Student: The target is the phosphopantetheine attachment site from Micromonospora echinofusca: MDDEEVLNALLTTARSVFDIGSLTPEDDLFALGATSVDAVRLVSALEADHGLILDMEVVFESGNFAEMAGKIVPAA

The starting binder is a nanobody, numbered sequentially along its chain: QVQLQESGGGLVQAGGSLRLSCAASEHISDDGILGWFRQAPGKEREFVAAILGLVDSTYYADSVKGRFTISRDNAKRTQYLQMSSLKPEDTAVYYCAASLNFARLRRPEDYDYWGQGTQVTVSS

Here is the predicted structure of the unmutated complex.
């Protein structure tokens, strides 16, 4: 997958997990008022639905979705 | 309103150990984020350690990794910072912190609740 496809997969997954219709690459989990449970759900759903791996540590250190997407890798 | 109170600070010789405690006035969610920060004179408050309650994972600043251990006892509403192999550069006021929501672990501004701090002084 190219970088745009990865970012789109992440945003699609996030919209579903957080039940939010509109998200941009510049949005972040803190500003969204997300919970730690929502962050874990995002990681799990991204792998389950798209076969993409996002480390939990990256989620809890990243600023926004664009930054997170840059650290996603395909599952083996 | 949650109130946090640190205890266990004091004067210790380099190479020594201290255990800090942080008690909460009421239950903080088992899935919350618990953290420790410190501030030396003339410096900004810096991240020391955190627990992600949901997955019970721990994270540490590079400067303390291998020497400090964060833990918690939910039944006592208390978190702990075990400090070993202390160095003079560990001298600071140590603050416990907690968030019920998502927080970027190393960002003090993301945490909802703070203690008043406890002084740790490490003599050379």
């Amino acid at each position: 997958m190219d970088d745009e496809e990865v970012l789109n997969a992440l945003l699609t997954t996030a919209r579903s997990v957080f039940d939010i219709g509109s998200l941009t690459p510049e949005d972040d989990l803190f500003a969204l008022g997300a919970t730690s449970v929502d962050a874990v759900r995002l990681v799990s759903a991204l792998e389950a639905d798209h076969g993409l791996i996002l480390d939990m540590e990256v989620v809890f250190e990243s600023g926004n979705f664009a930054e997170m997407a840059g650290k996603i890798v395909p599952a083996a | 309103q949650v109130q946090l109170q640190e205890s266990g600070g004091g004067l210790v010789q380099a190479g020594g150990s201290l255990r800090l405690s942080c008690a909460a006035s009421e239950h903080i969610s088992d899935d919350g984020i618990l953290g420790w920060f410190r501030q030396a004179p003339g410096k900004e408050r810096e991240f020391v350690a955190a627990i992600l309650g949901l997955v019970d994972s721990t994270y540490y600043a590079d400067s303390v990794k291998g020497r400090f251990t964060i833990s918690r006892d939910n039944a006592k509403r208390t978190q702990y910072l075990q400090m070993s192999s202390l160095k003079p550069e560990d001298t600071a006021v140590y603050y416990c912190a907690a968030s019920l929501n998502f927080a970027r672990l190393r960002r003090p501004e993301d945490y909802d609740y703070w203690g008043q701090g406890t002084q740790v002084t490490v003599s050379s």

How does it sit?

Tutor: It lies against a mostly helical face. The target's Phe60 meets binder residues Ile33 in CDR1, Leu52 in CDR2, and Phe102 and Leu105 in CDR3. Nearby, the binder's Leu54 covers the target's Val37 and Val40, and its Arg106 forms a salt bridge with the target's Glu61. These structures and all effects on binding are a model's presumably reasonable guesses, not measurements.

Student: What happens with Asp31 to Asn in CDR1 and Gly53 to Leu in CDR2?

Tutor: The pair is predicted to destabilize the complex. Asp31 only grazes the target's Ser36 and Val37, and Gly53 has no lasting contact. The variant has no reliable placement, and such sparse contacts don't explain why.

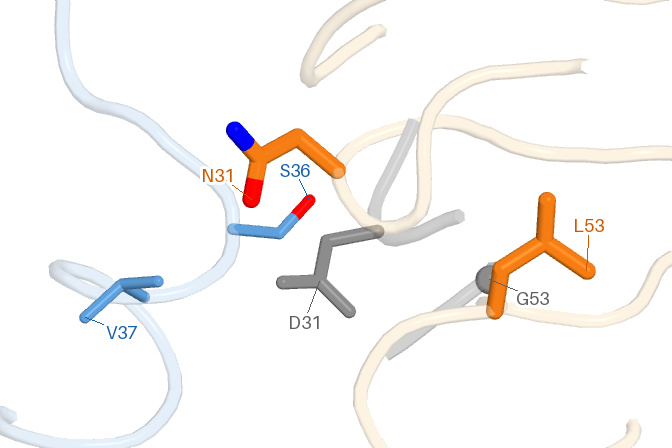
Asp31 to Asn and Gly53 to Leu near the target's Ser36 and Val37, with old side chains gray, new ones orange and target residues blue. Here and below, any dashes link polar atoms that lie close in one sampled model; the description keeps to bonds found in a majority of the models.

Student: What about Asp31 to Met with Phe102 to Trp?

Tutor: This variant is also predicted to destabilize the complex. Phe102 nestles among the target's Leu29, Phe30, Ala34, Thr35, Ala39, Val59 and Phe60, and its backbone hydrogen-bonds to that of Ala34. The larger tryptophan may not fit, though the variant's pose is uncertain and Met31 could share the blame.

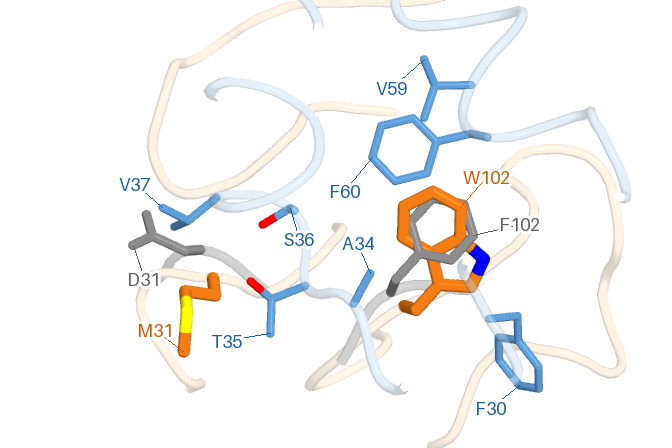
Phe102 to Trp and Asp31 to Met, with the target's Phe30, Ala34, Ser36 and Phe60.

Student: And Leu54 to Phe, together with Asp110 to Gly in CDR3?

Tutor: The prediction is a less stable complex. Leu54 rests on the target's Val37 and Val40, and Asp110 on its Phe30. A rigid ring might suit those valines poorly, or glycine might loosen CDR3. Without a dependable pose, the two can't be separated.

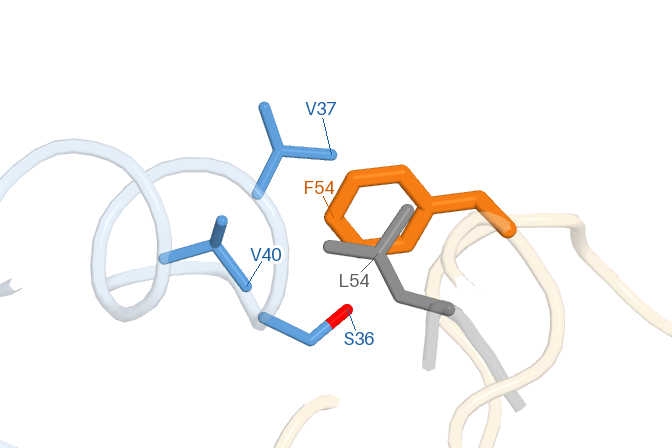
Leu54 to Phe beside the target's Ser36, Val37 and Val40.

Student: Suppose we change Leu105 to Met and Arg106 to Asn.

Tutor: That is predicted to destabilize the complex. Leu105 holds the target's Phe60 through packing and a backbone hydrogen bond, while Arg106 pairs with its Glu61. Short, neutral asparagine can't make that salt bridge, which is one plausible reason the variant finds no settled position.

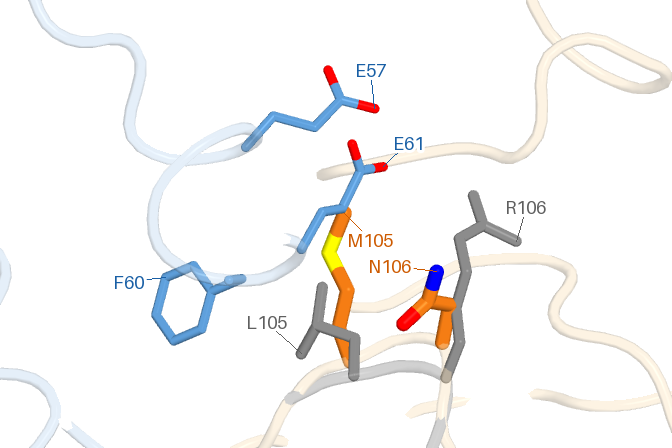
Leu105 to Met and Arg106 to Asn near the target's Glu57, Phe60 and Glu61.

Student: How does Asp110 to Thr fare alone?

Tutor: It is expected to destabilize the complex. Asp110 leans on the target's Phe30, and with threonine the docking becomes unclear. Both replacements here remove a negative charge, so aspartate may help shape CDR3, but the contact alone doesn't establish that.

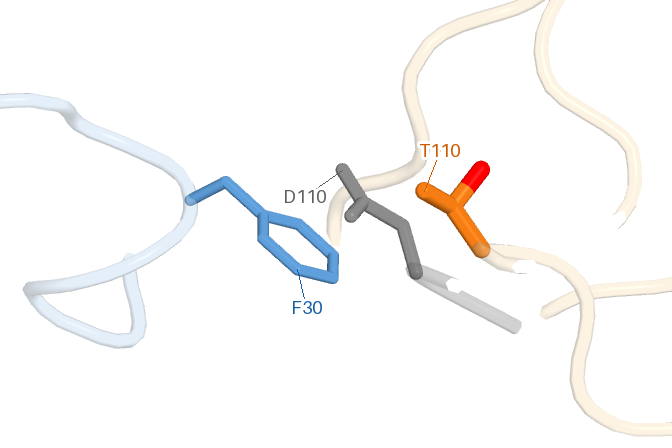
Asp110 to Thr beside the target's Phe30.

Student: What do Ser29 to Asp in CDR1 and Leu52 to Phe in CDR2 do?

Tutor: Together they are predicted to stabilize the complex, and this variant becomes the baseline. Position 29 makes no steady contact either way. Leu52 reaches only the target's Phe60, whereas Phe52 also meets Ser36, Val40 and Met56. The broad ring probably fills this largely hydrophobic surface better, although its effect isn't isolated.

Other contacts shift too. The binder's Asp31 backbone now hydrogen-bonds to the target's Ser36, Tyr59 reaches Phe60, and Phe102 reaches Ser36. The backbone hydrogen bonds from Phe102 and Leu105 disappear, as does Asp110's contact with the target's Phe30.

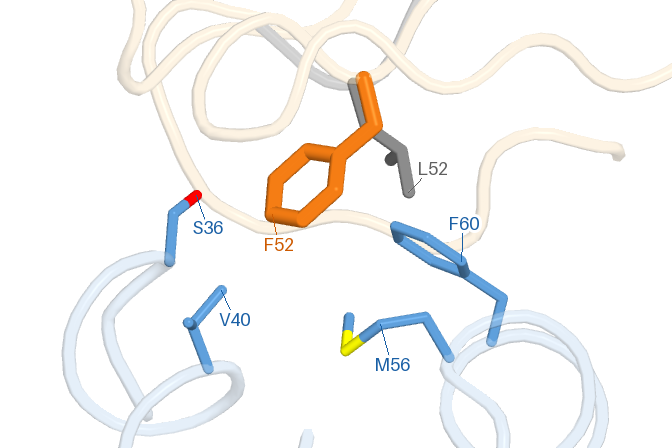
Leu52 to Phe among the target's Ser36, Val40, Met56 and Phe60.

Student: What if Asp31 to Asn and Gly53 to Leu are made on this baseline?

Tutor: Here they are predicted to stabilize the complex, and both carry forward. Asn31 keeps the backbone hydrogen bond to the target's Ser36, and Leu53, like glycine, has no lasting contact, so the contacts don't explain the gain. Perhaps losing a negative charge helps against an acidic target once position 31 is held close. The same pair can evidently fare differently in different backgrounds.

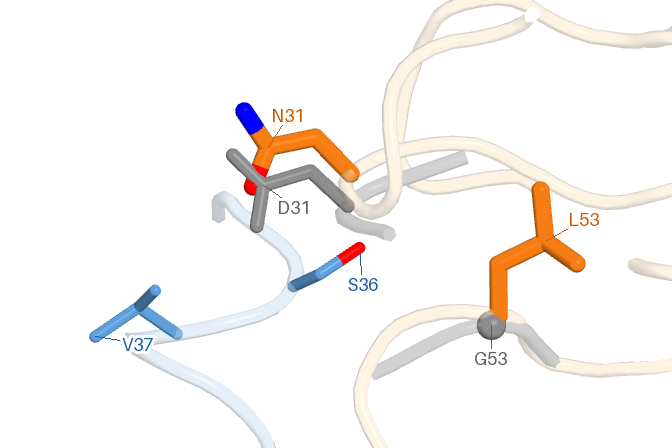
Asp31 to Asn and Gly53 to Leu near the target's Ser36 and Val37.

Student: What about Tyr59 to Gln in CDR2?

Tutor: It is predicted to destabilize the complex greatly. Tyr59 lies against the target's Glu57 and Phe60, and with glutamine no trustworthy pose emerges. Glutamine keeps some polarity but lacks the flat aromatic face, which suggests the ring matters.

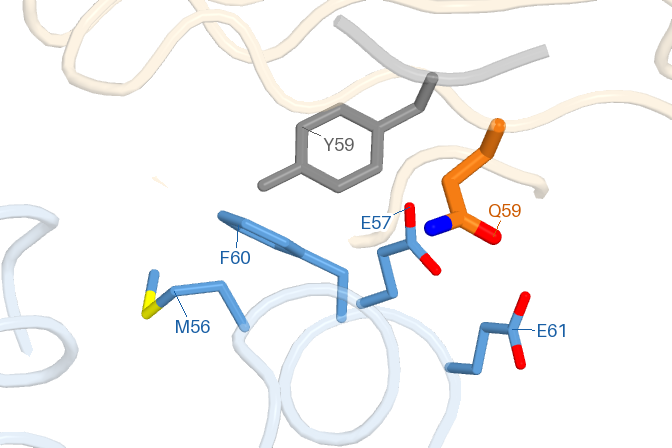
Tyr59 to Gln near the target's Glu57 and Phe60.

Student: And Tyr59 to Ile combined with Phe102 to Tyr?

Tutor: A large destabilization is predicted. Isoleucine removes the ring that meets the target's Glu57 and Phe60. Tyrosine at 102 adds a hydroxyl where phenylalanine sits among the target's Leu29, Phe30, Ala39 and Phe60, a mostly nonpolar setting. Either could account for the variant's uncertain placement.

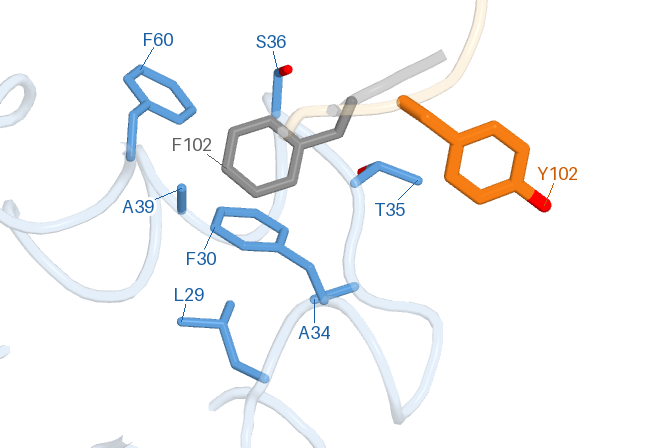
Phe102 to Tyr among the target's Leu29, Phe30, Ala39 and Phe60.

Student: How about Asn31 to Asp with Phe52 to Glu?

Tutor: The pair is predicted to destabilize the complex sharply, leaving no credible pose. Asn31's backbone bonds to the target's Ser36, but Asp31 managed that in an earlier baseline. Glu52 is therefore the likelier cause, since it would put a charge where the ring covers the target's Val40, Met56 and Phe60.

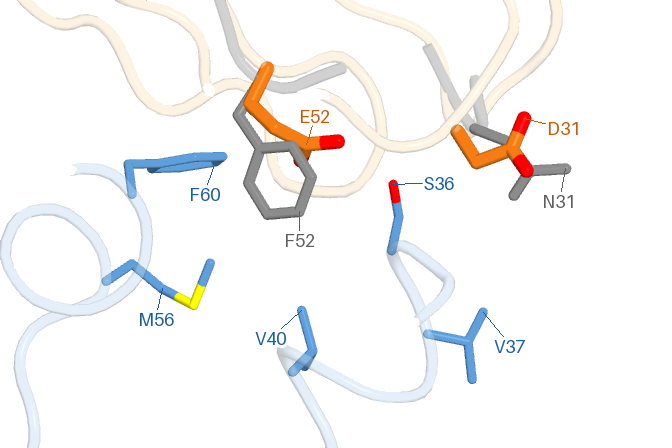
Phe52 to Glu and Asn31 to Asp, laid onto the earlier design's pose, with the target's Ser36, Val40, Met56 and Phe60.

Student: What does Tyr59 to Asp do by itself?

Tutor: The complex is predicted to become far less stable. The binding arrangement is unresolved, but aspartate would give up the ring against the target's Phe60 and bring a negative charge near its Glu57. Since neutral glutamine also fares badly, losing the ring may be enough.

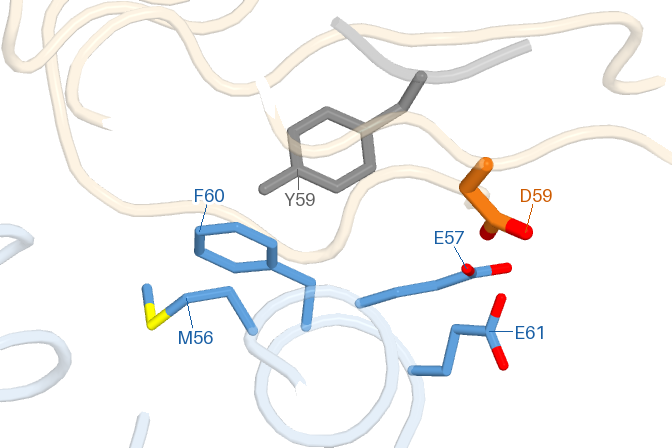
Tyr59 to Asp near the target's Glu57 and Phe60.

Student: And Phe52 to Asp with Leu105 to Met?

Tutor: These are predicted to destabilize the complex severely. Both original side chains touch the target's Phe60, and the variant has no convincing placement. Methionine stays hydrophobic, whereas aspartate is small and costly to strip of water. Position 52 is thus the stronger suspect, though Met105 never appears alone.

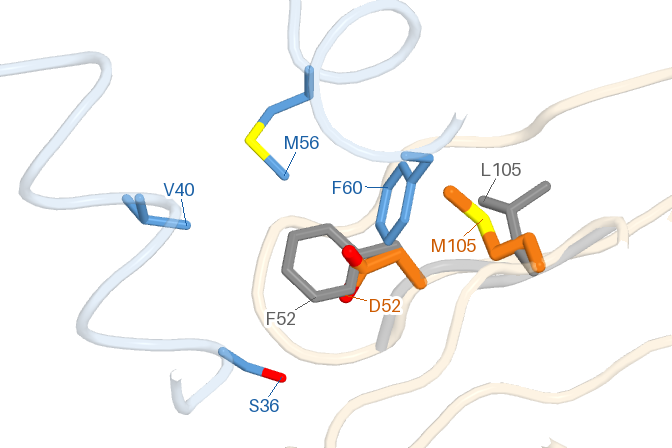
Phe52 to Asp and Leu105 to Met, laid onto the earlier design's pose, with the target's Val40, Met56 and Phe60.

Student: What about Leu54 to Met and Val55 to Ile, both in CDR2?

Tutor: They are predicted to stabilize the complex and join the baseline. Met54 meets the target's Ser36, Val37 and Val40, just as leucine does, and Ile55 keeps valine's contact with Val40. With the partners unchanged, flexible methionine and slightly larger isoleucine may simply fit more snugly. Neither can be credited separately.

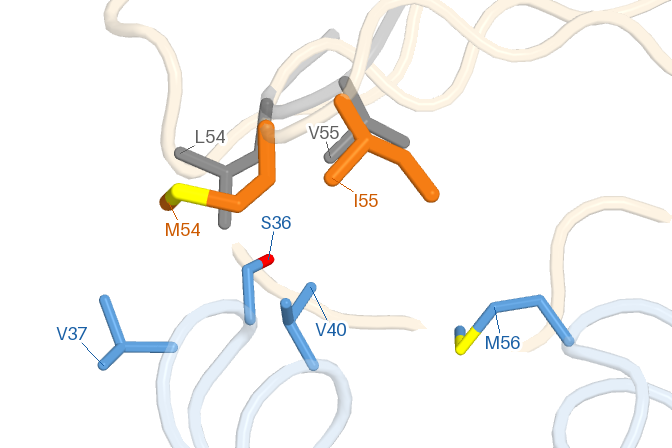
Leu54 to Met and Val55 to Ile beside the target's Ser36, Val37 and Val40.

Student: What comes of Phe102 to Asn with Ala103 to Gln?

Tutor: That variant is predicted to destabilize the complex markedly, and its pose is in doubt. Phe102 fills the space bordered by the target's Leu29, Phe30, Ala39 and Phe60, while Ala103 only brushes Phe30 and Phe60. Small, polar asparagine would probably leave that space poorly filled, although Gln103 may contribute.

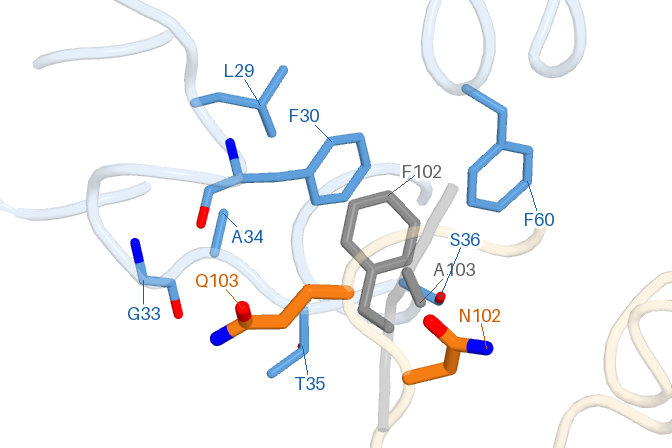
Phe102 to Asn and Ala103 to Gln near the target's Leu29, Phe30 and Phe60.

Student: And Ile55 to Val with Ala103 to Phe?

Tutor: The prediction is a much less stable complex, with no well-defined docking. Valine trims the side chain touching the target's Val40, but earlier baselines tolerate it. That points toward Phe103, which may be too bulky where alanine skims the target's Phe30 and Phe60.

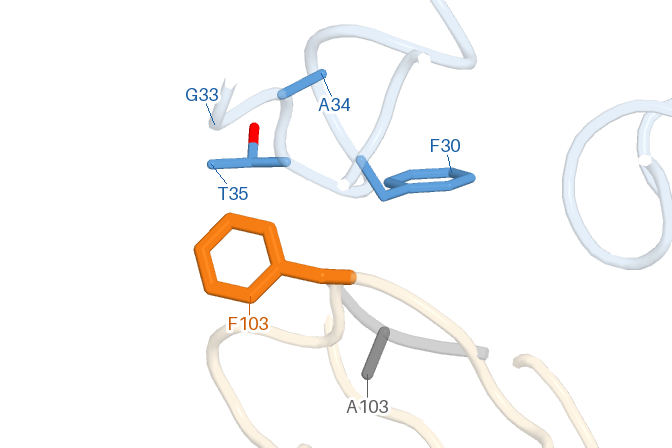
Ala103 to Phe near the target's Phe30, Gly33, Ala34 and Thr35.

Student: What does Ala103 to Val do alone?

Tutor: It is predicted to stabilize the complex, and it is kept. Like alanine, valine makes only glancing contact with the target's Phe30 and Phe60. The gains appear elsewhere: the binder's Asn31 adds hydrogen bonds to the backbone and side chain of the target's Ser36, and its Ile33 settles against Phe60. A small branched side chain may steady CDR3 and subtly reseat the binder.

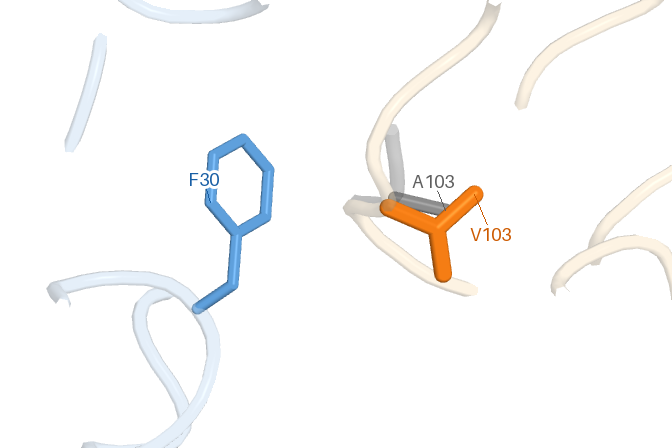
Ala103 to Val beside the target's Phe30.

Student: Which design comes out best overall?

Tutor: That last variant, which is predicted to form a far more stable complex than the start, with a confidently modelled interface. It carries Ser29 to Asp, Asp31 to Asn, Leu52 to Phe, Gly53 to Leu, Leu54 to Met, Val55 to Ile and Ala103 to Val.

Its sequence is: QVQLQESGGGLVQAGGSLRLSCAASEHIDDNGILGWFRQAPGKEREFVAAIFLMIDSTYYADSVKGRFTISRDNAKRTQYLQMSSLKPEDTAVYYCAASLNFVRLRRPEDYDYWGQGTQVTVSS

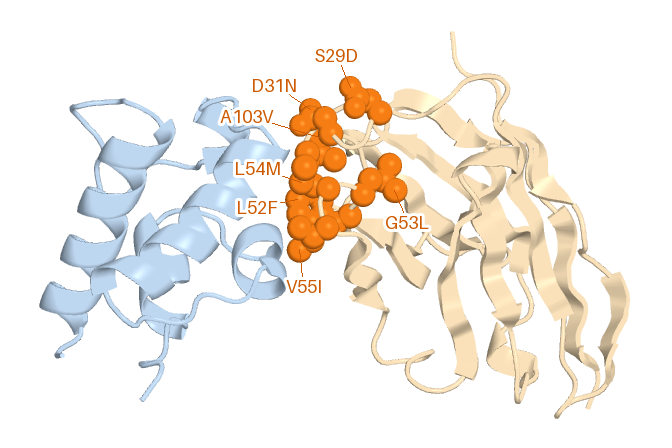
The whole final complex, with the target pale blue, the binder pale orange and side chains that differ from the start as orange spheres.

Student: So what does this target want from a binder?

Tutor: The predictions favor a hydrophobic, aromatic cluster around the target's Phe60, built from the binder's Phe52, Tyr59 and Phe102, with Ile33 and Leu105 alongside. They favor nonaromatic hydrophobic side chains, Met54 and Ile55, over the target's Val40, and a compact valine at binder position 103.

Polar contacts line the edges. The binder's Asn31 hydrogen-bonds to the target's Ser36, its Arg104 forms a salt bridge with Asp28, and its Arg106 pairs with Glu57 and Glu61.

The predictions disfavor losing the ring at binder position 59 and, in the starting background, replacing Asp110. With less certainty, because these substitutions come in pairs, they also argue against acids at 52, replacing Phe102 even with another aromatic, large side chains at 103, and giving up the positive charge at 106.